# Minibinder variants against a Streptomycetaceae ASCH domain-containing protein

The site on this ASCH domain-containing protein from Streptomycetaceae posed a problem of mixed chemistry. It consisted largely of loops, with a few hydrophobic side chains scattered among arginines, serines and exposed backbone. A binder had to cover the nonpolar patches while leaving the polar groups with partners or access to water.

Target sequence: MSEPAGTPQSFTTLWTNDLCRHLARGGYAGRRLRVLFGGPHQSLPSFRLAGVKPGDRVFPVRVHRTRLHVLGRLKVARIIPYGEAADELAKLPDWSPLEGGCVSEVLVGPPGTPLDFGTTVPGELLERLTYRSRRAERRLRFVEDGRLMRSIGLQGVYRLAPESAAELGRLVDAAAAAGAPAAPTAPPVSPG

Starting minibinder, 83 residues: SEKRDAALIEKLLTEFYLFQQRLIEDHPDVDPEDQYKKLIKKAKANLAEAKKRGMSKKAFKTLKKNLEGMLNNFKNSFEPADN

Computed backbone of the complex, before any changes:
């Protein structure tokens, strides 16, 4: 059964481990994602060509030592050609470390979930993680015994099946909740 | 003609990206090496079309660099998942 027109879709985009280490060392854990950079130019994936629309969600992910990590979620407000993005990027100077070498698209949104570099996708979820094209569903390839052996199926921006999107959303929401105060009387981690 | 060449680069890179995306999304059972061979063929066809349309030497070099980058990115994903 197909989804109704206008239903928000969810996608993953793959980040390198070098980028993730750079962001973690730069103190970006806990910060709310605002922007993503894309192609198609050289090696960057394209949000526009993947069919990402305003209202959709994008989950940055990374693969580290055969484990898939989900890092957060951003709701899409606009996708802007890079040549037209200067005013928007001027509002977001803290996010320049995400900007790759050869960018043609800028995706912006309201503050997303807090970035979290420690949330792994459990092996049983990885085994059933499913992507949807307009024609078919496909399992993520190269998953063996709950481990992701190759990243080829993630190299790009790909639409999640709705159930997989919901499961990743729950992981991201749980990670965000774990950073919140546990009780009214307990002090939170001191703000900056 | 700089404007025309830039538009042709955008068109050809878009066609290549969509071709790659369709190979991954719509043909998930195809061996990655066979997918790579198809991508090489598509890149060569795009370069041939650019030459046929009289793309300038500078613009052709830019197109070629971008297609090579996209091919290398796809090839790198054959390897075991990143450390």
């Amino acid at each position: 059964m197909s989804e109704p027109a206008g239903t928000p879709q969810s996608f993953t985009t793959l980040w390198t481990n070098d980028l993730c280490r750079h962001l973690a060392r730069g103190g970006y854990a806990g910060r709310r994602l605002r922007v993503l950079f894309g192609g198609p130019h050289q090696s960057l994936p394209s949000f526009r060509l993947a069919g990402v629309k305003p209202g959709d969600r994008v989950f940055p992910v990374r693969v580290h030592r055969t484990r898939l990590h989900v890092l957060g979620r951003l709701k899409v407000a606009r996708i802007i050609p890079y040549g037209e993005a200067a005013d928007e990027l001027a509002k977001l100077p803290d996010w320049s470390p995400l900007e790759g070498g050869c960018v043609s698209e800028v995706l912006v949104g309201p503050p997303g979930t807090p970035l979290d570099f420690g949330t792994t996708v459990p092996g049983e979820l990885l085994e059933r993680l499913t992507y949807r094209s307009r024609r078919a569903e496909r399992r993520l390839r190269f998953v063996e015994d709950g481990r992701l052996m190759r990243s080829i199926g993630l190299q790009g921006v790909y639409r999640l099946a709705p159930e997989s999107a919901a499961e990743l959303g729950r992981l991201v929401d749980a990670a965000a909740a774990a950073g919140a105060p546990a009780a009214p009387t307990a002090p939170p981690v001191s703000p900056g | 003609s700089e404007k025309r060449d830039a538009a042709l680069i955008e068109k050809l890179l878009t066609e290549f990206y969509l071709f790659q995306q369709r190979l991954i999304e719509d043909h998930p059972d195809v061996d990655p090496e066979d997918q790579y061979k198809k991508l090489i063929k598509k890149a060569k066809a795009n370069l041939a079309e650019a030459k046929k349309r009289g793309m300038s030497k500078k613009a052709f070099k830019t197109l070629k660099k971008n297609l090579e980058g996209m091919l290398n990115n796809f090839k790198n994903s054959f390897e075991p998942a990143d450390n």

All structures and binding effects described here were computed, and none of the binders was made or assayed.

In the starting model, binder helix 1 placed Tyr17 against target Pro40, Pro45, Ser46 and Leu49, while its Gln21, Ile24 and Glu25 gathered around target Tyr158. The following loop hydrogen-bonded to target Arg141. Binder helix 3 ran past target Gln42 and Ser43 to Ile152, and the binder's tail paired with the backbone of target Met149. Each design carried one mutation and was compared with the parent sequence, meaning the best design up to that point.

## M70V

M70V, in binder helix 3, was predicted to be neutral, and the parent sequence was kept. Met70 had rested against target Gln42. The shorter valine lost that contact, but its backbone and that of binder Gly69 formed hydrogen bonds to target Ser43, which may have offset the loss.

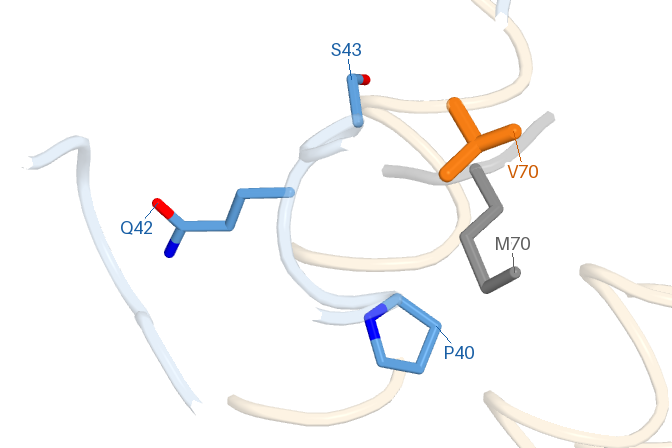
M70V beside target Pro40, Gln42 and Ser43, with the old side chain in gray, the new one in orange and target residues in blue. Only one of the repeated predictions is pictured each time, with dashes for its possible hydrogen bonds; a bond that most other predictions lack is treated as absent in the text.

## F78M

The modelled interaction got stronger with F78M, late in helix 3, and this design became the parent sequence. Like phenylalanine, methionine lay against target Ile152 and made a backbone hydrogen bond to target Arg150. Nearby, binder Ala81 exchanged contact with target Val63 for a backbone hydrogen bond to target Arg65. A flexible nonpolar chain may have fitted the branched isoleucine more easily than a rigid ring did.

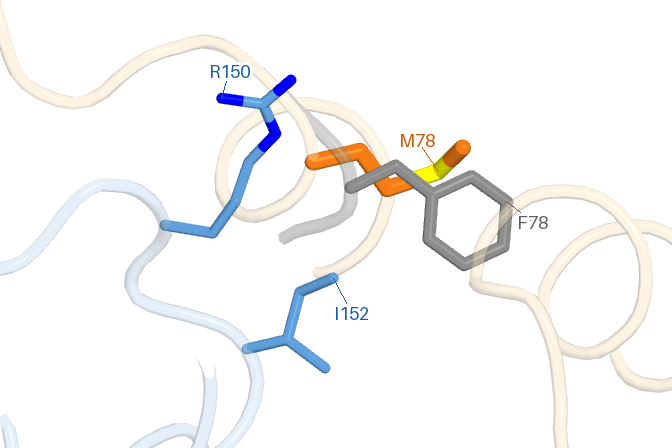
F78M with target Arg150 and Ile152.

## V30M

V30M, in the loop after helix 1, was predicted to boost binding and was carried forward with F78M. Both valine and methionine engaged target Arg141 through a backbone hydrogen bond, and binder Gln21 lost its contact with target Tyr158. These contacts did not explain the gain.

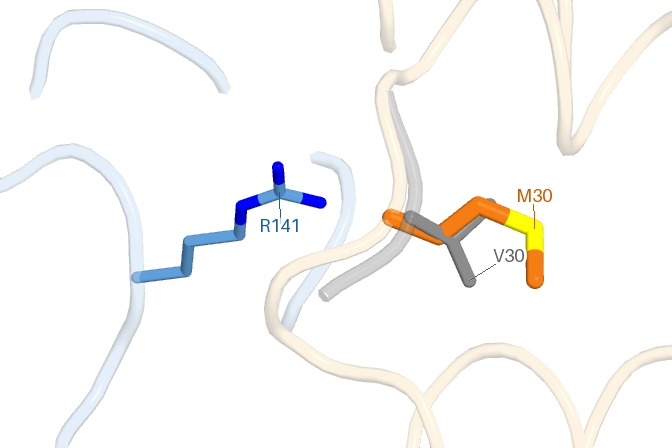
V30M next to target Arg141.

## Y17I

The predicted effect of Y17I, in helix 1, was strongly negative, and the mutation was dropped. Tyr17 had nestled among target Pro40, Pro45, Ser46 and Leu49 and hydrogen-bonded to the Ser46 backbone. Isoleucine held no consistent contact, and the binder shifted, bringing its His27 against target Arg141 and Phe142. A short, branched side chain probably could not span the patch that the ring had covered.

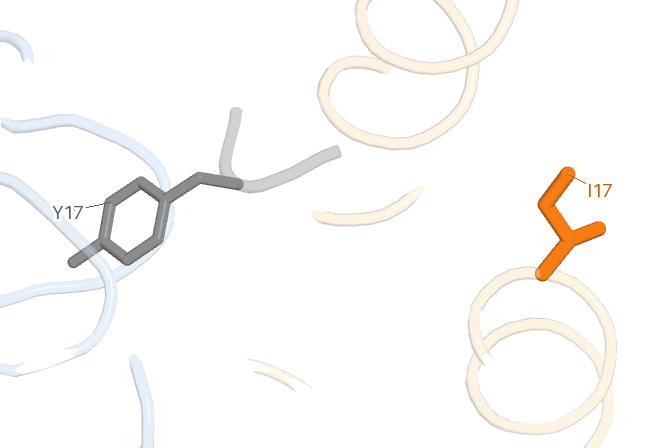
Y17I, with the old binder laid onto the new pose and no target residue near enough to be drawn.

## D82T

D82T, in the binder's tail, left the modelled interaction essentially unchanged and was not retained. Aspartate and threonine each only grazed target Arg65 and Thr66. The lost carboxylate had formed no salt bridge with that arginine, which probably explains why its removal mattered so little.

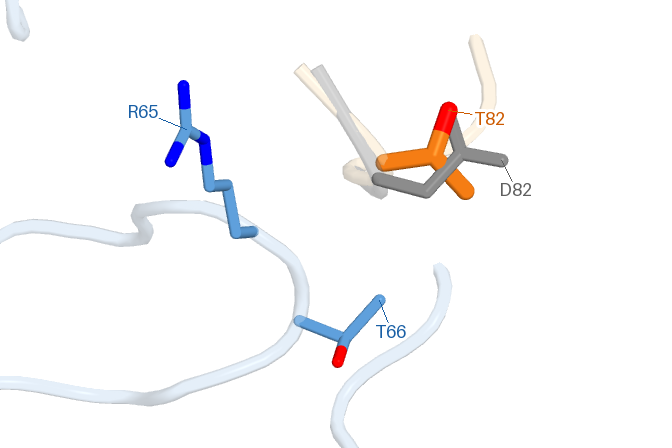
D82T near target Arg65 and Thr66.

## F74L

F74L, in helix 3, was predicted to diminish binding, so the parent sequence stood. Phe74 had pressed against target Ile152, whereas leucine merely brushed target Gln155. Binder Pro32 also lost contact with Ile152. A new backbone hydrogen bond from binder Ser77 to that residue apparently did not make up for the reduced hydrophobic cover.

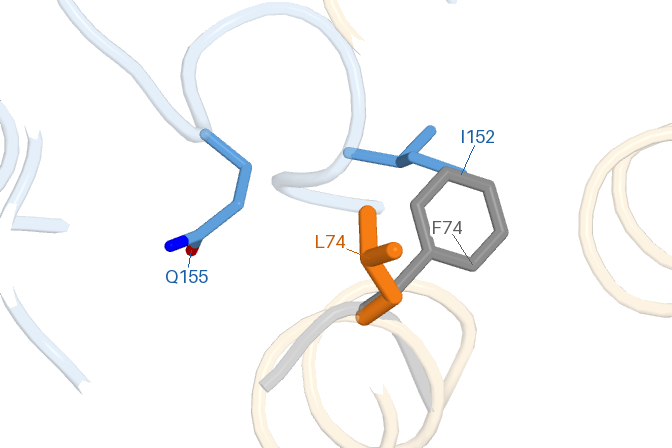
F74L with target Ile152 and Gln155.

## E25L

With E25L, near the end of helix 1, the modelled interaction became much weaker, and glutamate was kept. Glu25 had touched target Ser133 and Tyr158. Leucine reached only Tyr158, although binder Gln21 gained a hydrogen bond to that tyrosine. Glu25 had no modelled salt bridge, but its negative charge may have suited a polar region containing target Arg134 and Arg138.

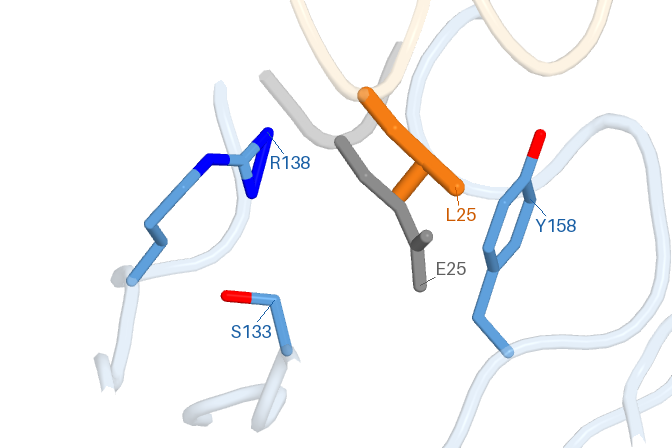
E25L among target Ser133, Arg138 and Tyr158.

## T14S

T14S, in helix 1, was predicted to be beneficial and joined F78M and V30M in the parent sequence. Thr14 had leaned on target Leu49, while serine only skimmed Leu49 and Pro40. Binder Tyr17 moved its hydrogen bond from the backbone of target Ser46 to that of Val157, and binder Met70 and Ser77 gained contacts with target Pro40 and Ser151, respectively. Removing threonine's branching methyl group may have let neighbouring residues settle more favorably.

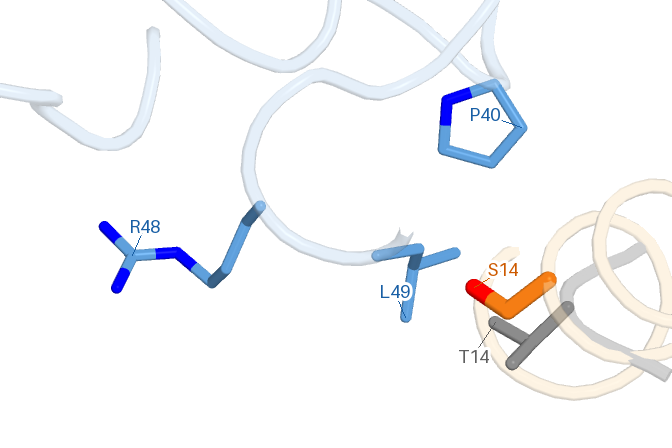
T14S facing target Pro40, Arg48 and Leu49.

## N66F

The design with N66F, in helix 3, was inferior by the score and was set aside. Asn66 had contacted target His41 and hydrogen-bonded to the backbone of target Gln42 and Ser43. Phenylalanine kept the His41 contact and reached target Cys102, but made none of those bonds. The exposed loop backbone was probably better served by an amide than by a nonpolar ring.

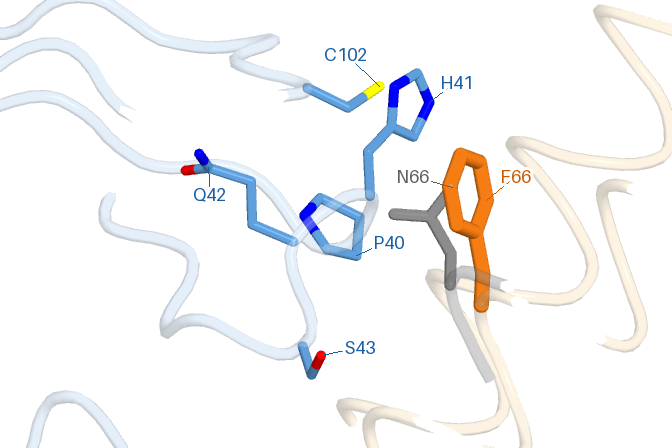
N66F with target Pro40, His41, Gln42, Ser43 and Cys102.

## E25F

E25F was predicted to be deleterious and was not adopted. The ring preserved glutamate's contacts with target Ser133 and Tyr158 and added target Tyr131, Arg132, Ala136 and Arg138. This broader contact may have made the penalty milder than with leucine, yet it apparently could not replace the carboxylate.

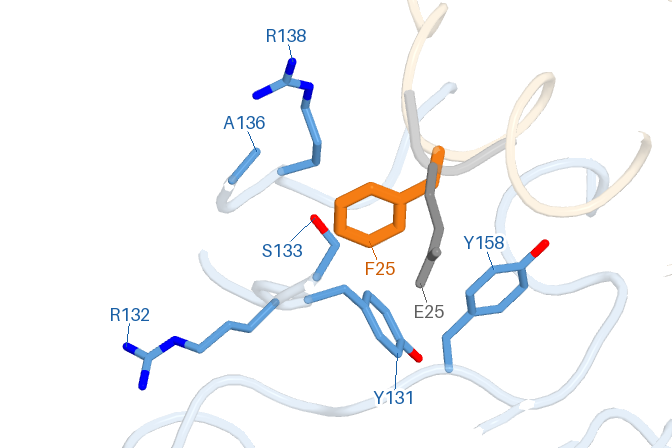
E25F among target Tyr131, Arg132, Ser133, Ala136, Arg138 and Tyr158.

## M78Y

M78Y was predicted to diminish binding sharply, and methionine stayed. Tyrosine maintained the backbone hydrogen bond to target Arg150 but lost the packing against target Ile152. Both aromatic residues examined here fared worse than methionine, suggesting a need for flexibility. Tyrosine's hydroxyl may have made its ring particularly hard to seat on a hydrophobic surface.

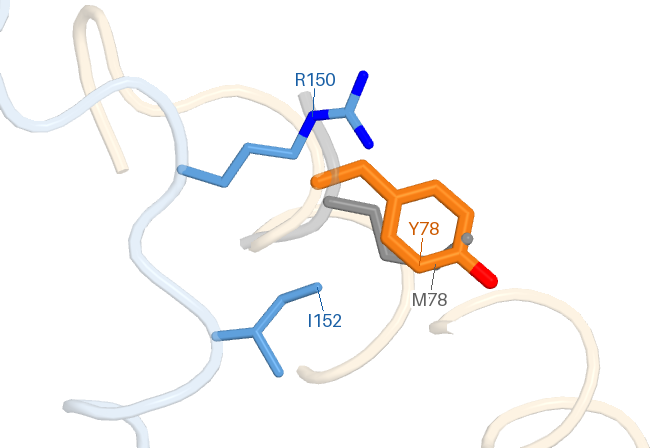
M78Y beside target Arg150 and Ile152.

## L13D

The predicted effect of L13D, in helix 1, was negligible, leaving the parent sequence in place. Leu13 had contacted target Pro40 and His41. Aspartate gave up Pro40 but hydrogen-bonded to His41, and binder Glu10 gained a salt bridge with target Arg48. The polar gains seemed to balance the lost nonpolar contact.

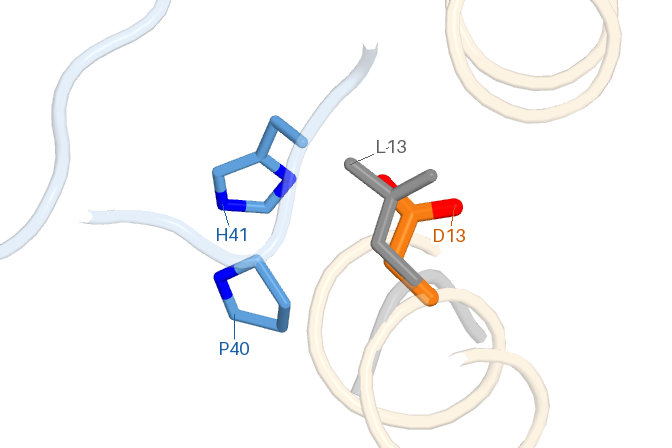
L13D with target Pro40 and His41.

## S77Q

S77Q, in helix 3, made the modelled interaction far weaker and was discarded. Ser77 had sat against target Ser151 and Ile152, with a hydrogen bond between its backbone and that of Ser151. Glutamine still hydrogen-bonded to Ser151 and touched target Ile152 and Gln155, but the backbone pairing disappeared, as did that of binder Ala81 with target Thr66. The longer side chain may have prevented the chains from approaching closely.

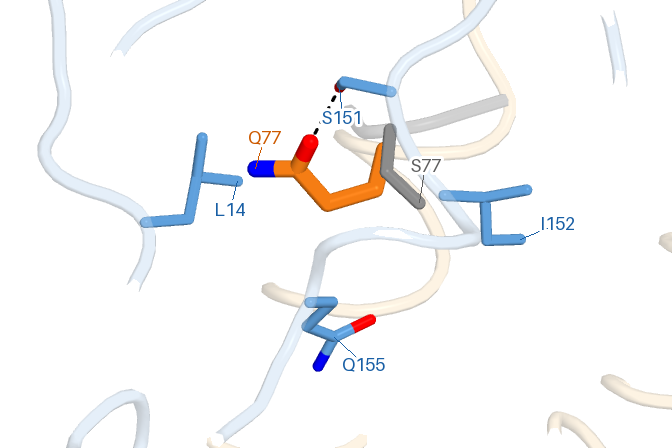
S77Q near target Leu14, Ser151, Ile152 and Gln155.

## S14D

S14D was predicted to be neutral, so serine was retained. Where serine had made only glancing contact, aspartate formed a salt bridge with target Arg48 and lay against target Leu49. Binder Leu13 and Ser77, however, lost their packing with target Pro40 and Ser151, respectively. Those losses, or the cost of stripping water from charged groups, may have cancelled the ion pair's benefit.

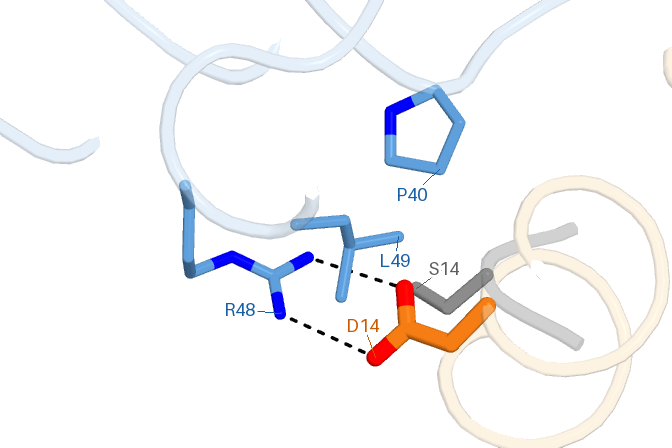
S14D beside target Pro40, Arg48 and Leu49.

## E25R

E25R had a large negative predicted effect and was not carried forward. Arginine stayed on target Tyr158 but exchanged glutamate's contact with target Ser133 for one with Tyr131. It also brought a positive charge near target Arg138 and Arg159, where repulsion was plausible. The losses with leucine, phenylalanine and arginine together suggested a preference for an acid at this position.

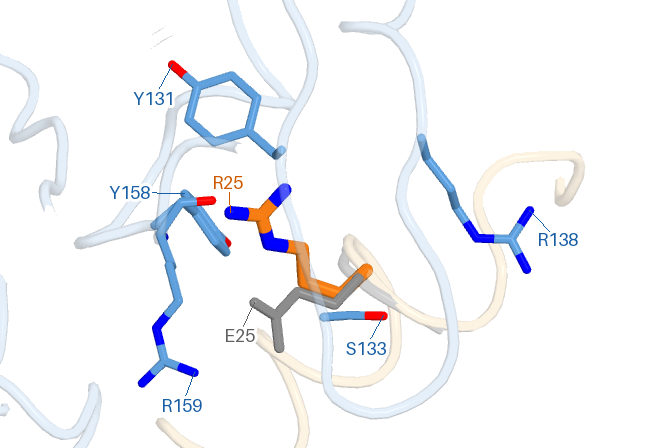
E25R among target Tyr131, Ser133, Arg138, Tyr158 and Arg159.

## Y17W

The design with Y17W was level with the parent sequence by the score and did not replace it. Tryptophan kept tyrosine's contacts with target Pro45, Ser46 and Leu49 and extended to Pro40, Ala50 and Val157. It lacked tyrosine's hydrogen bond to the Val157 backbone, though binder Gln21 supplied one. Set beside Y17I, this suggested that a broad aromatic surface mattered more than the hydroxyl.

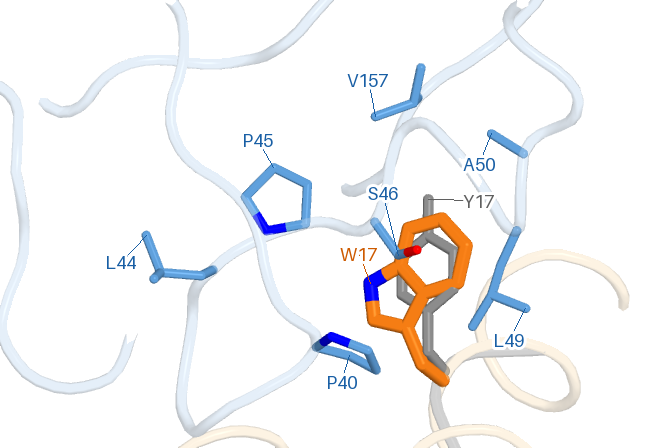
Y17W with target Pro40, Leu44, Pro45, Ser46, Leu49, Ala50 and Val157.

## L13Y

The modelled interaction got weaker with L13Y, and leucine was kept. Tyrosine preserved leucine's contact with target Pro40 but not with His41, and binder Glu10 lost its hydrogen bond to that histidine. Since leucine and aspartate both engaged His41 and fared alike, the bulky ring may have done harm by disturbing the contacts around it.

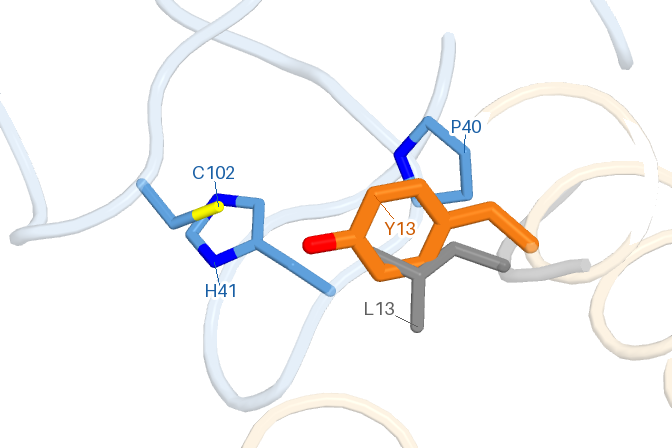
L13Y near target Pro40, His41 and Cys102.

## R22E

R22E, in helix 1, was predicted to leave binding about the same and was not adopted. Arg22 had stood close to the similarly charged target Arg134. Glutamate removed that pairing but found no lasting partner on the target. The original repulsion may have been small, as is common for mobile charges screened by water.

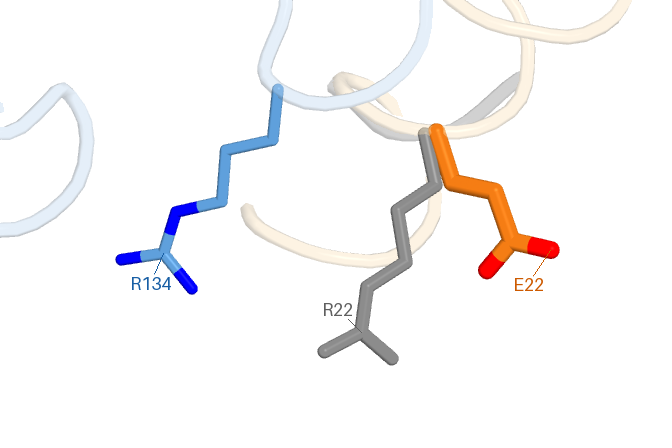
R22E next to target Arg134.

## The final design: T14S, V30M and F78M

The best design in the series combined T14S, V30M and F78M. It was far superior to the starting design by the score, and its interface was predicted with confidence.

Final sequence: SEKRDAALIEKLLSEFYLFQQRLIEDHPDMDPEDQYKKLIKKAKANLAEAKKRGMSKKAFKTLKKNLEGMLNNFKNSMEPADN

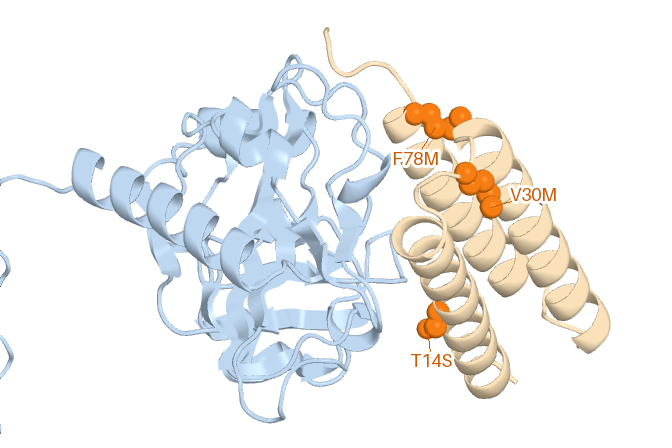
The final complex, with the target in pale blue, the binder in pale orange and the side chains that differ from the start as orange spheres.

## What the predictions favored at this site

On binder helix 1, the predictions favored a large aromatic residue at position 17, either tyrosine or tryptophan, over the patch around target Pro45 and Leu49. At position 25, beside target Ser133 and Tyr158 and near several arginines, they favored glutamate over aliphatic, aromatic and basic replacements. Position 14 did better with serine than threonine, with aspartate comparable to serine, and position 13 accepted leucine or aspartate against target His41.

On binder helix 3, the preferred arrangement surrounded target Ile152 with phenylalanine at position 74, a small serine at 77 and a flexible methionine at 78. Binder Asn66 supplied hydrogen bonds to the backbone of target Gln42 and Ser43. Methionine was preferred to valine at binder loop position 30, for reasons the contacts did not reveal, while binder positions 22, 70 and 82 each tolerated the one substitution examined.

The predictions argued most strongly against isoleucine at binder position 17, leucine or arginine at 25, glutamine at 77 and tyrosine at 78. They also disfavored leucine at 74 and the aromatic rings placed at 13, 25 and 66. Extra contact or a new salt bridge did not by itself raise predicted binding; the favored designs kept the hydrophobic patches covered while preserving hydrogen bonds to the target's loop backbone.